# Designing a minibinder against a Bacillota TetR-family regulatory protein

Target sequence: MEDNIYFKILELFGNKGRHFTTEDLARELGTSKRTIYTHFSSKNEMIDKTIDFVFGEIMKYDNSILESNEYSFQEKLEMFFHNLPDTYNISAIIRHSDDLQKYYPESWRKLNVYLNSLWDGVIQLIESEKDKTKKVNTVILRLILTETLRKLLDYEFVAKNQISFDSGSKAMYDIVLYGIFKRNDSQKKE

Starting binder sequence: SNDELVEFFSPEIARKMEGMKSYSDKKLKNWIKIFLNSKTVYFGGHSDEEIDDIAERILKKVQ

Structure prediction before any mutation:
Amino acid sequence: MEDNIYFKILELFGNKGRHFTTEDLARELGTSKRTIYTHFSSKNEMIDKTIDFVFGEIMKYDNSILESNEYSFQEKLEMFFHNLPDTYNISAIIRHSDDLQKYYPESWRKLNVYLNSLWDGVIQLIESEKDKTKKVNTVILRLILTETLRKLLDYEFVAKNQISFDSGSKAMYDIVLYGIFKRNDSQKKE
Amino acid sequence: SNDELVEFFSPEIARKMEGMKSYSDKKLKNWIKIFLNSKTVYFGGHSDEEIDDIAERILKKVQ
Repeated sequence: MEDNIYFKILELFGNKGRHFTTEDLARELGTSKRTIYTHFSSKNEMIDKTIDFVFGEIMKYDNSILESNEYSFQEKLEMFFHNLPDTYNISAIIRHSDDLQKYYPESWRKLNVYLNSLWDGVIQLIESEKDKTKKVNTVILRLILTETLRKLLDYEFVAKNQISFDSGSKAMYDIVLYGIFKRNDSQKKE
Repeated sequence: SNDELVEFFSPEIARKMEGMKSYSDKKLKNWIKIFLNSKTVYFGGHSDEEIDDIAERILKKVQ
């Protein structure tokens, strides 16, 4: 039951935004509001812990890639950049990003901190392997990655430009990867 | 069940593997194991042998 609690919170928030209730969560989990409140002190904490859960999974993945001896430098970068969040993790946030900003501002701030720190692994990898890339300004790289993803979480921007988070982030990654590699493995020269 | 986990994660893994088509089966399977292990809610109670079996089944399903 607790194994799925964060996915249920994301689903409820994606459906109802600020209007989701603890009663809704209790009903989805087949339990009582009292039982829910043994795990969380408030709806604010529910959202806050859910953001921690999502990024905790991403960070565990990233650390395992960094520690692996099975992959080349280029393969590790591809794995970092192509590790898109699943639909539940992102679509819930995007669908109600205005509500998240307005009614859960501490959680929104935490999300934005995570968006910046998401790239720590890729930056560390590039800095440790400078002879395998073009000259890369990692301050600018982090800025591009962080601010582009932040903008893709802005519902007005996404709707106005008819871009999804998934398509926009993939486009950004394609541009960035092409700019980082001296020539990617598709060159077939060796 | 492990069958349900294979079905649940196969679509996401297939999507992410689109950029990894040149990778060997050994590298792909190892990457799937890393991915599954990051999903601690689903796999925190699984043995390494169970994860290995699930990863192999996903790899064969999505290829």

None of these binders has been made or assayed, so every structure and binding effect is a computed prediction.

## The second helix and its flanking loops

The first step puts arginine in place of both Lys27 and Ser38 of the binder, and predicted binding is greatly reduced. Lys27 originally lies against target Tyr71 and forms a salt bridge with Glu75, while Ser38 rests against target Lys60 and Tyr61. The variant cannot be placed reliably, and the loss cannot be assigned to either substitution.

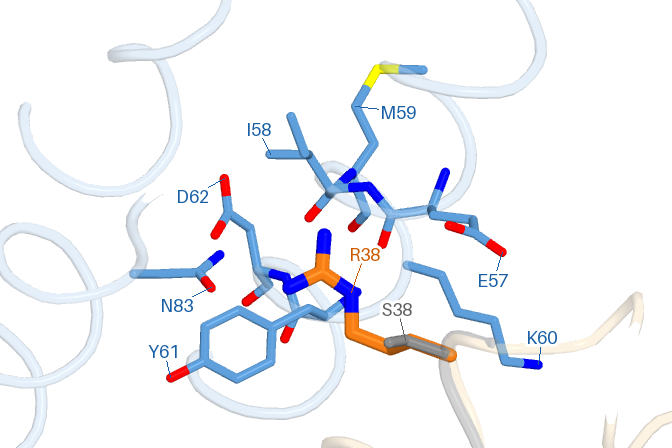
Arginine in place of Ser38 near target Lys60 and Tyr61, with the variant overlaid on the earlier pose (old side chain gray, new orange, target residues blue). Throughout, dashed lines are the polar contacts of just the one model drawn; the text follows the consensus of the predictions, so the two can differ.

With methionine in place of Tyr23 and aspartate in place of Ser38, the binder is predicted to bind far more weakly. Tyr23 normally touches target Glu75 and Met79 and hydrogen-bonds to Glu78, which methionine cannot readily do. The binding mode is uncertain, however, and either change could be responsible.

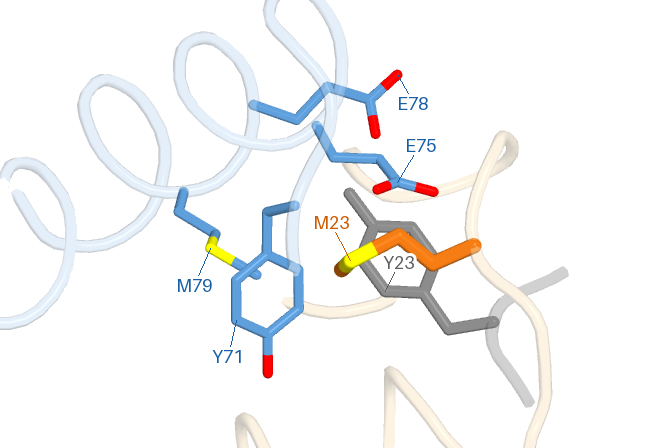
Methionine in place of Tyr23, with target Glu75, Glu78 and Met79.

Alanine in place of Val41 improves predicted binding. Valine touches target Phe53; alanine keeps that contact and also meets Asn4, suggesting that a smaller side chain lets this loop settle more closely. This variant becomes the parent sequence, on which subsequent steps build.

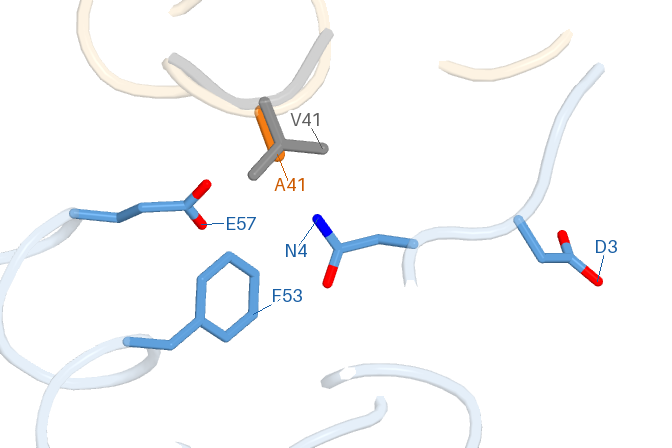
Alanine in place of Val41, with target Asn4 and Phe53.

Phenylalanine in place of Ile34 sharply reduces predicted binding. Isoleucine fits against target Tyr61, Ser64 and Ile65, whereas the variant has no dependable placement. Both residues are hydrophobic, so the likely difficulty is the size and shape of the ring. Ile34 stays.

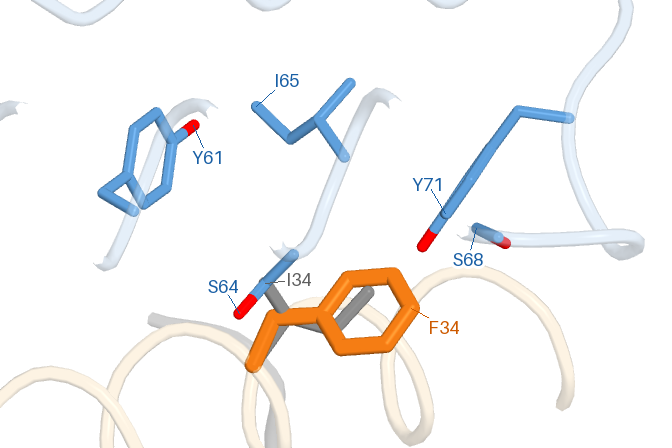
Phenylalanine in place of Ile34, with target Tyr61, Ser64 and Ile65.

## The first helix and the edges of the interface

Predicted binding is essentially unchanged by valine in place of Ile13. Neither side chain maintains contact with the target, and the parent sequence is retained.

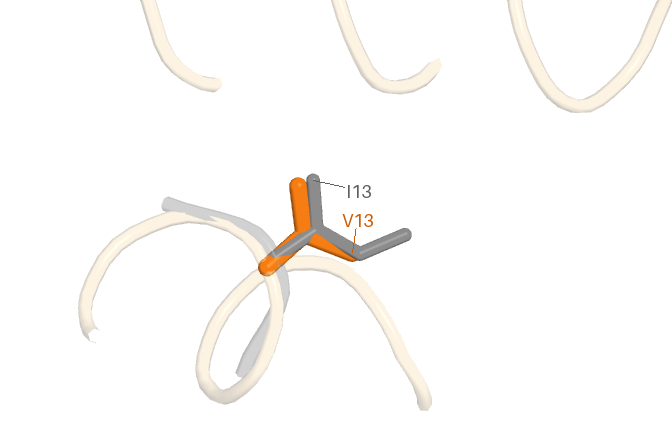
Valine in place of Ile13, with no target residue close enough to be drawn.

The next step combines valine in place of Ile13 with tyrosine in place of Gly19, and the binder is predicted to bind more tightly. Glycine only grazes target Glu78 and His82, but tyrosine lays its ring against His82. Binder Lys16 meanwhile trades a hydrogen bond to the His82 backbone for contact with target Asn83. Because Val13 alone is neutral, the added aromatic surface probably supplies the gain. Both substitutions enter the parent sequence.

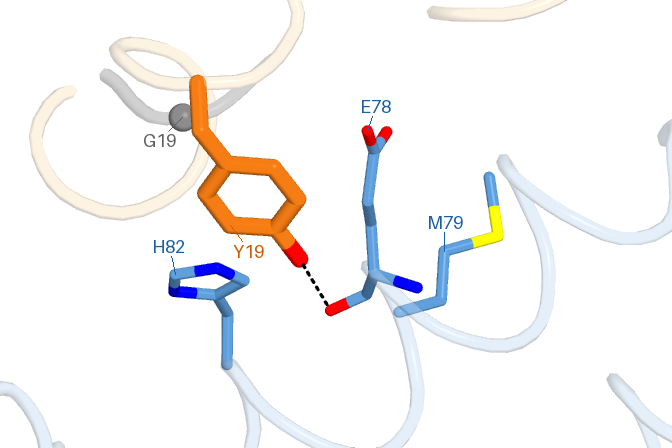
Tyrosine in place of Gly19, with target Glu78, Met79 and His82.

Restoring valine in place of Ala41 reduces predicted binding. Both residues touch target Asn4 and Phe53, but valine loses alanine's backbone hydrogen bond to Glu57. The branched side chain may hold the loop slightly away, so alanine is kept.

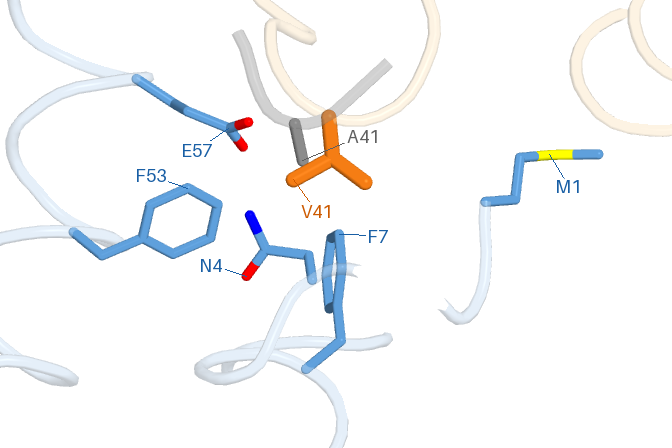
Valine in place of Ala41, with target Asn4, Phe53 and Glu57.

## The central aromatic patch and its surroundings

Lysine in place of Asn30, together with alanine in place of Ser38, greatly reduces predicted binding. In the parent sequence, Asn30 touches and hydrogen-bonds to target Tyr71, and Ser38 contacts Lys60 and Tyr61. The variant's position is too uncertain to show what replaces these interactions, and neither substitution is adopted.

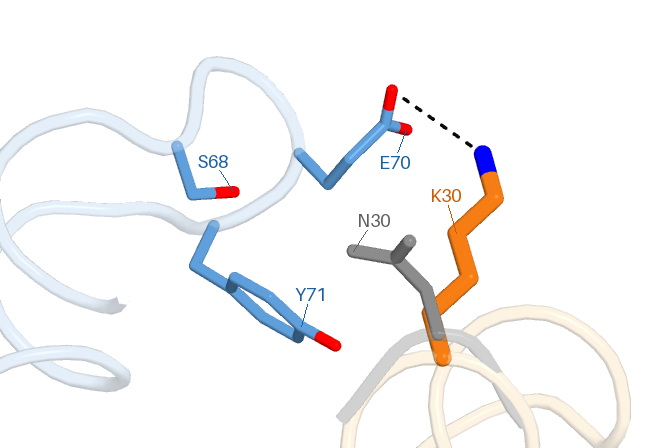
Lysine in place of Asn30, with target Ser68, Glu70 and Tyr71.

A binder with tryptophan in place of Phe8 and isoleucine in place of Trp31 is predicted to bind much more weakly. Residue 8 moves from target Met1 to Phe7 and Tyr88. At position 31, isoleucine touches target Tyr71 and Met79, but loses tryptophan's packing and hydrogen bond with Tyr61 and its backbone bond to Tyr71. Losing the indole is a plausible cause, although this step does not isolate it. New salt bridges elsewhere do not compensate, and the pair is discarded.

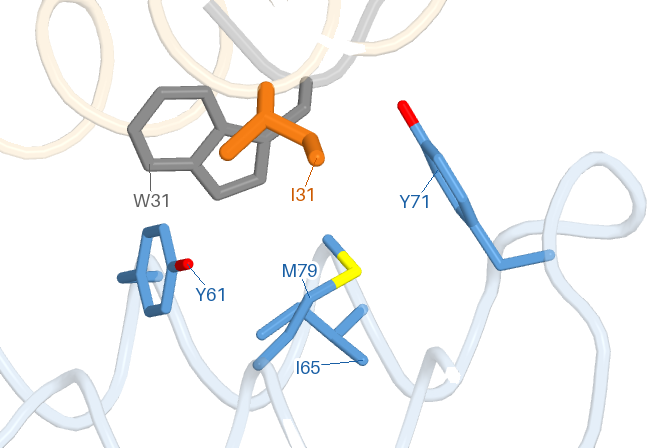
Isoleucine in place of Trp31, with target Tyr61, Tyr71 and Met79.

## Around the target's N-terminus and Thr87 loop

Predicted binding is reduced with tyrosine in place of Phe8 and leucine in place of Lys39. Residue 8 still touches target Met1, and leucine reaches Thr87 and Tyr88, whereas lysine merely brushes Glu57. However, binder Asn37 and Ala41 lose their backbone hydrogen bonds to target Lys60 and Glu57, respectively. The pair may shift the loop unfavorably, and it is not carried forward.

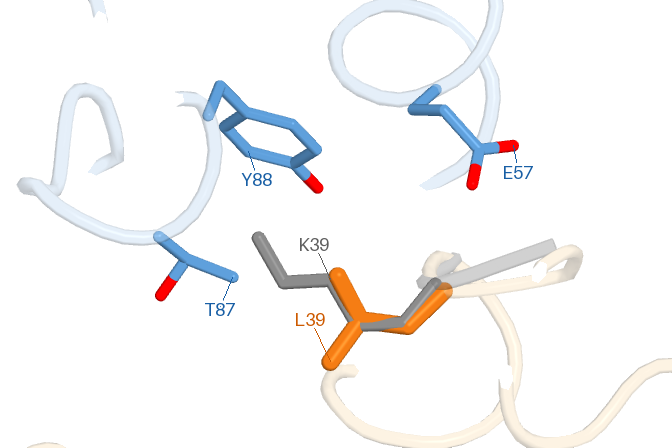
Leucine in place of Lys39, with target Glu57, Thr87 and Tyr88.

Lysine in place of Glu4 leaves predicted binding about the same. Glutamate scarcely reaches target Met1 and lysine makes no lasting contact, which probably explains why reversing the charge matters so little. The parent sequence keeps Glu4.

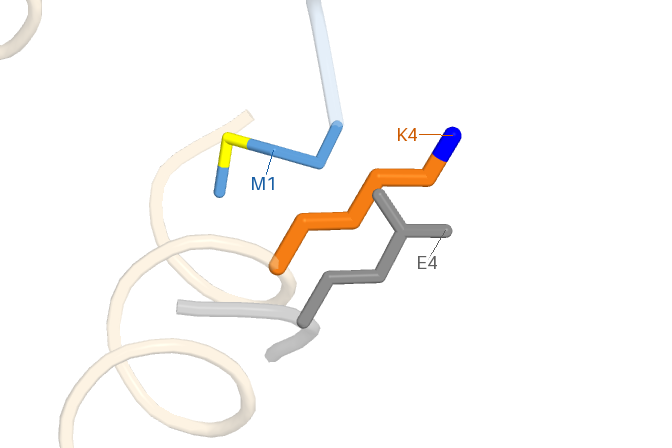
Lysine in place of Glu4, with target Met1.

With phenylalanine in place of Tyr42, predicted binding is improved. The ring moves from target Met1 to Phe7, an aromatic neighbor that may suit it better without the hydroxyl. Binder Arg15 also gains a hydrogen bond to target Thr87, and Lys16 and Tyr23 gain bonds to the backbones of target Pro85 and Glu75, although some other contacts are lost. Phe42 joins the parent sequence.

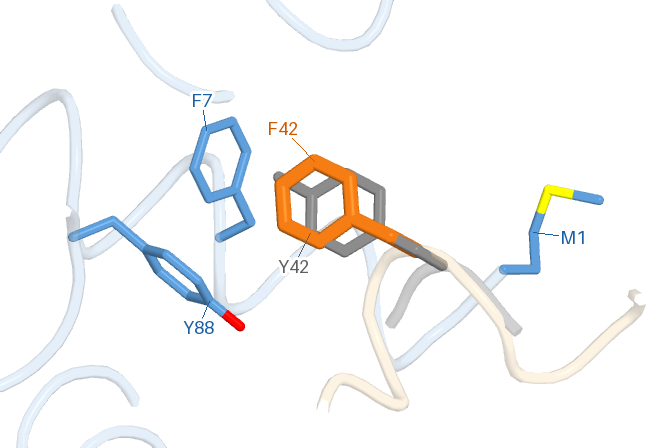
Phenylalanine in place of Tyr42, with target Met1, Phe7 and Tyr88.

## The ends of the helices and adjoining loops

Alanine in place of Ser38, now on its own, greatly reduces predicted binding. Both residues touch target Tyr61, so the local contacts do not explain the loss. Farther away, binder Arg15 trades its bond to target Thr87 for a salt bridge with Asp86, and Lys16 loses its bonds to the target backbone. Serine may help shape the helix end and position the whole binder, which would fit the losses in every earlier step that replaces it. It is retained.

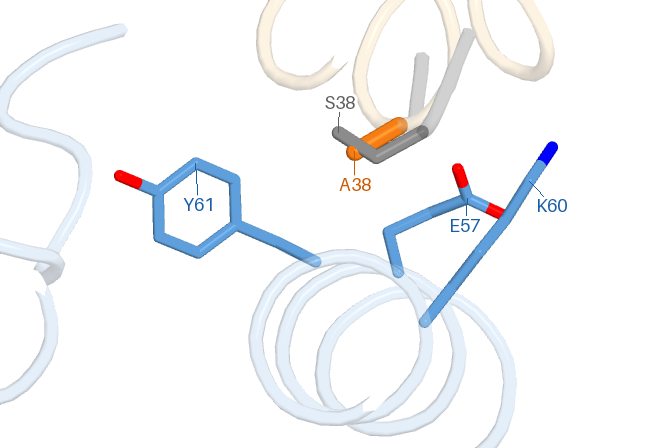
Alanine in place of Ser38, with target Glu57, Lys60 and Tyr61.

Threonine in place of Ser22 makes no appreciable difference to predicted binding. Neither residue consistently engages the target, and although binder Lys16 loses its bond to target Pro85, the effect appears negligible. Ser22 remains.

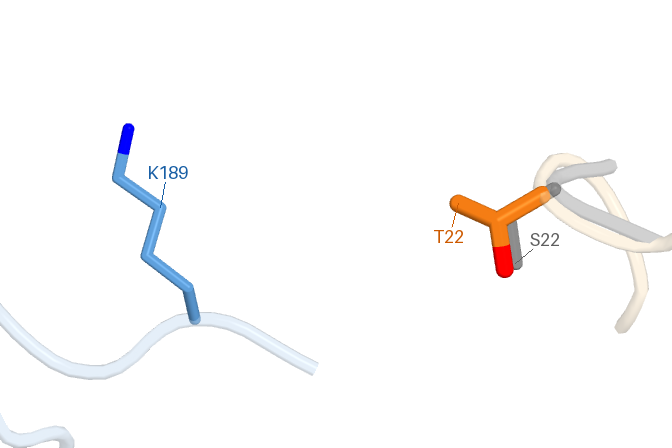
Threonine in place of Ser22, with target Lys189.

Glutamate in place of Lys16, combined with phenylalanine in place of Ala41, is predicted to weaken binding severely. Lysine hydrogen-bonds to the backbone of target Asn83 and Pro85; glutamate instead engages His82 and forms a salt bridge with Lys170. Phenylalanine lies against target Asp3 and Asn4, giving up alanine's contact with Phe53 and backbone bond to Glu57. Crowding at position 41 would agree with the valine results, but either substitution may contribute, and neither is kept.

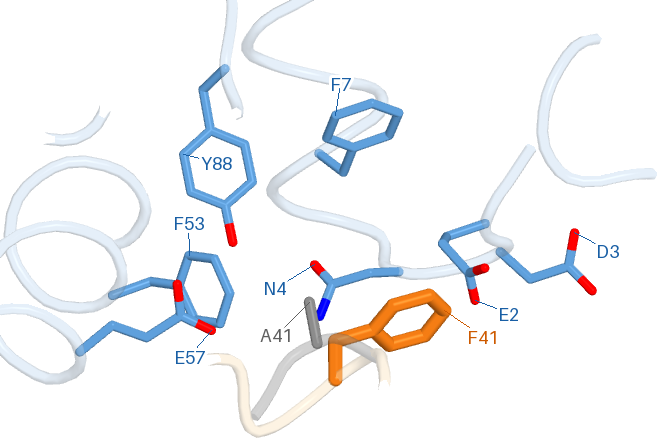
Phenylalanine in place of Ala41, with target Asp3, Asn4, Phe53 and Glu57.

## What the target wants from a binder

The best design overall carries Val13, Tyr19, Ala41 and Phe42, and is predicted to bind far more tightly than the starting binder, with a confidently modelled interface.

Final binder sequence: SNDELVEFFSPEVARKMEYMKSYSDKKLKNWIKIFLNSKTAFFGGHSDEEIDDIAERILKKVQ

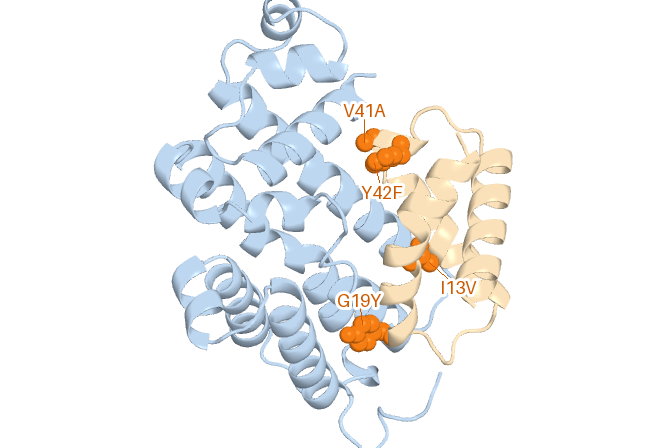
The final complex, with the target pale blue, the binder pale orange and the side chains that differ from the start as orange spheres.

The predictions favor a core in which binder Trp31 and Ile34 cover the target surface around Tyr61, Ile65 and Met79, with the small, polar Ser38 alongside. Binder Tyr23, Lys27 and Asn30 add polar contacts to target Glu78, Glu75 and Tyr71, respectively, while Lys16 bonds to the target backbone at Asn83 and Pro85. The case for keeping Ile34 and Ser38 rests on single substitutions; for the others, it rests on contacts and paired changes.

Around this core, the predictions favor an aromatic residue at binder position 19 against target His82, a small one at 41 near Phe53 and Glu57, and phenylalanine at 42 against Phe7. Binder positions 4, 13 and 22 tolerate the changes tried. The changes to avoid are an aromatic ring at 34, extra bulk at 41 and replacement of Ser38, even by a residue as similar as alanine.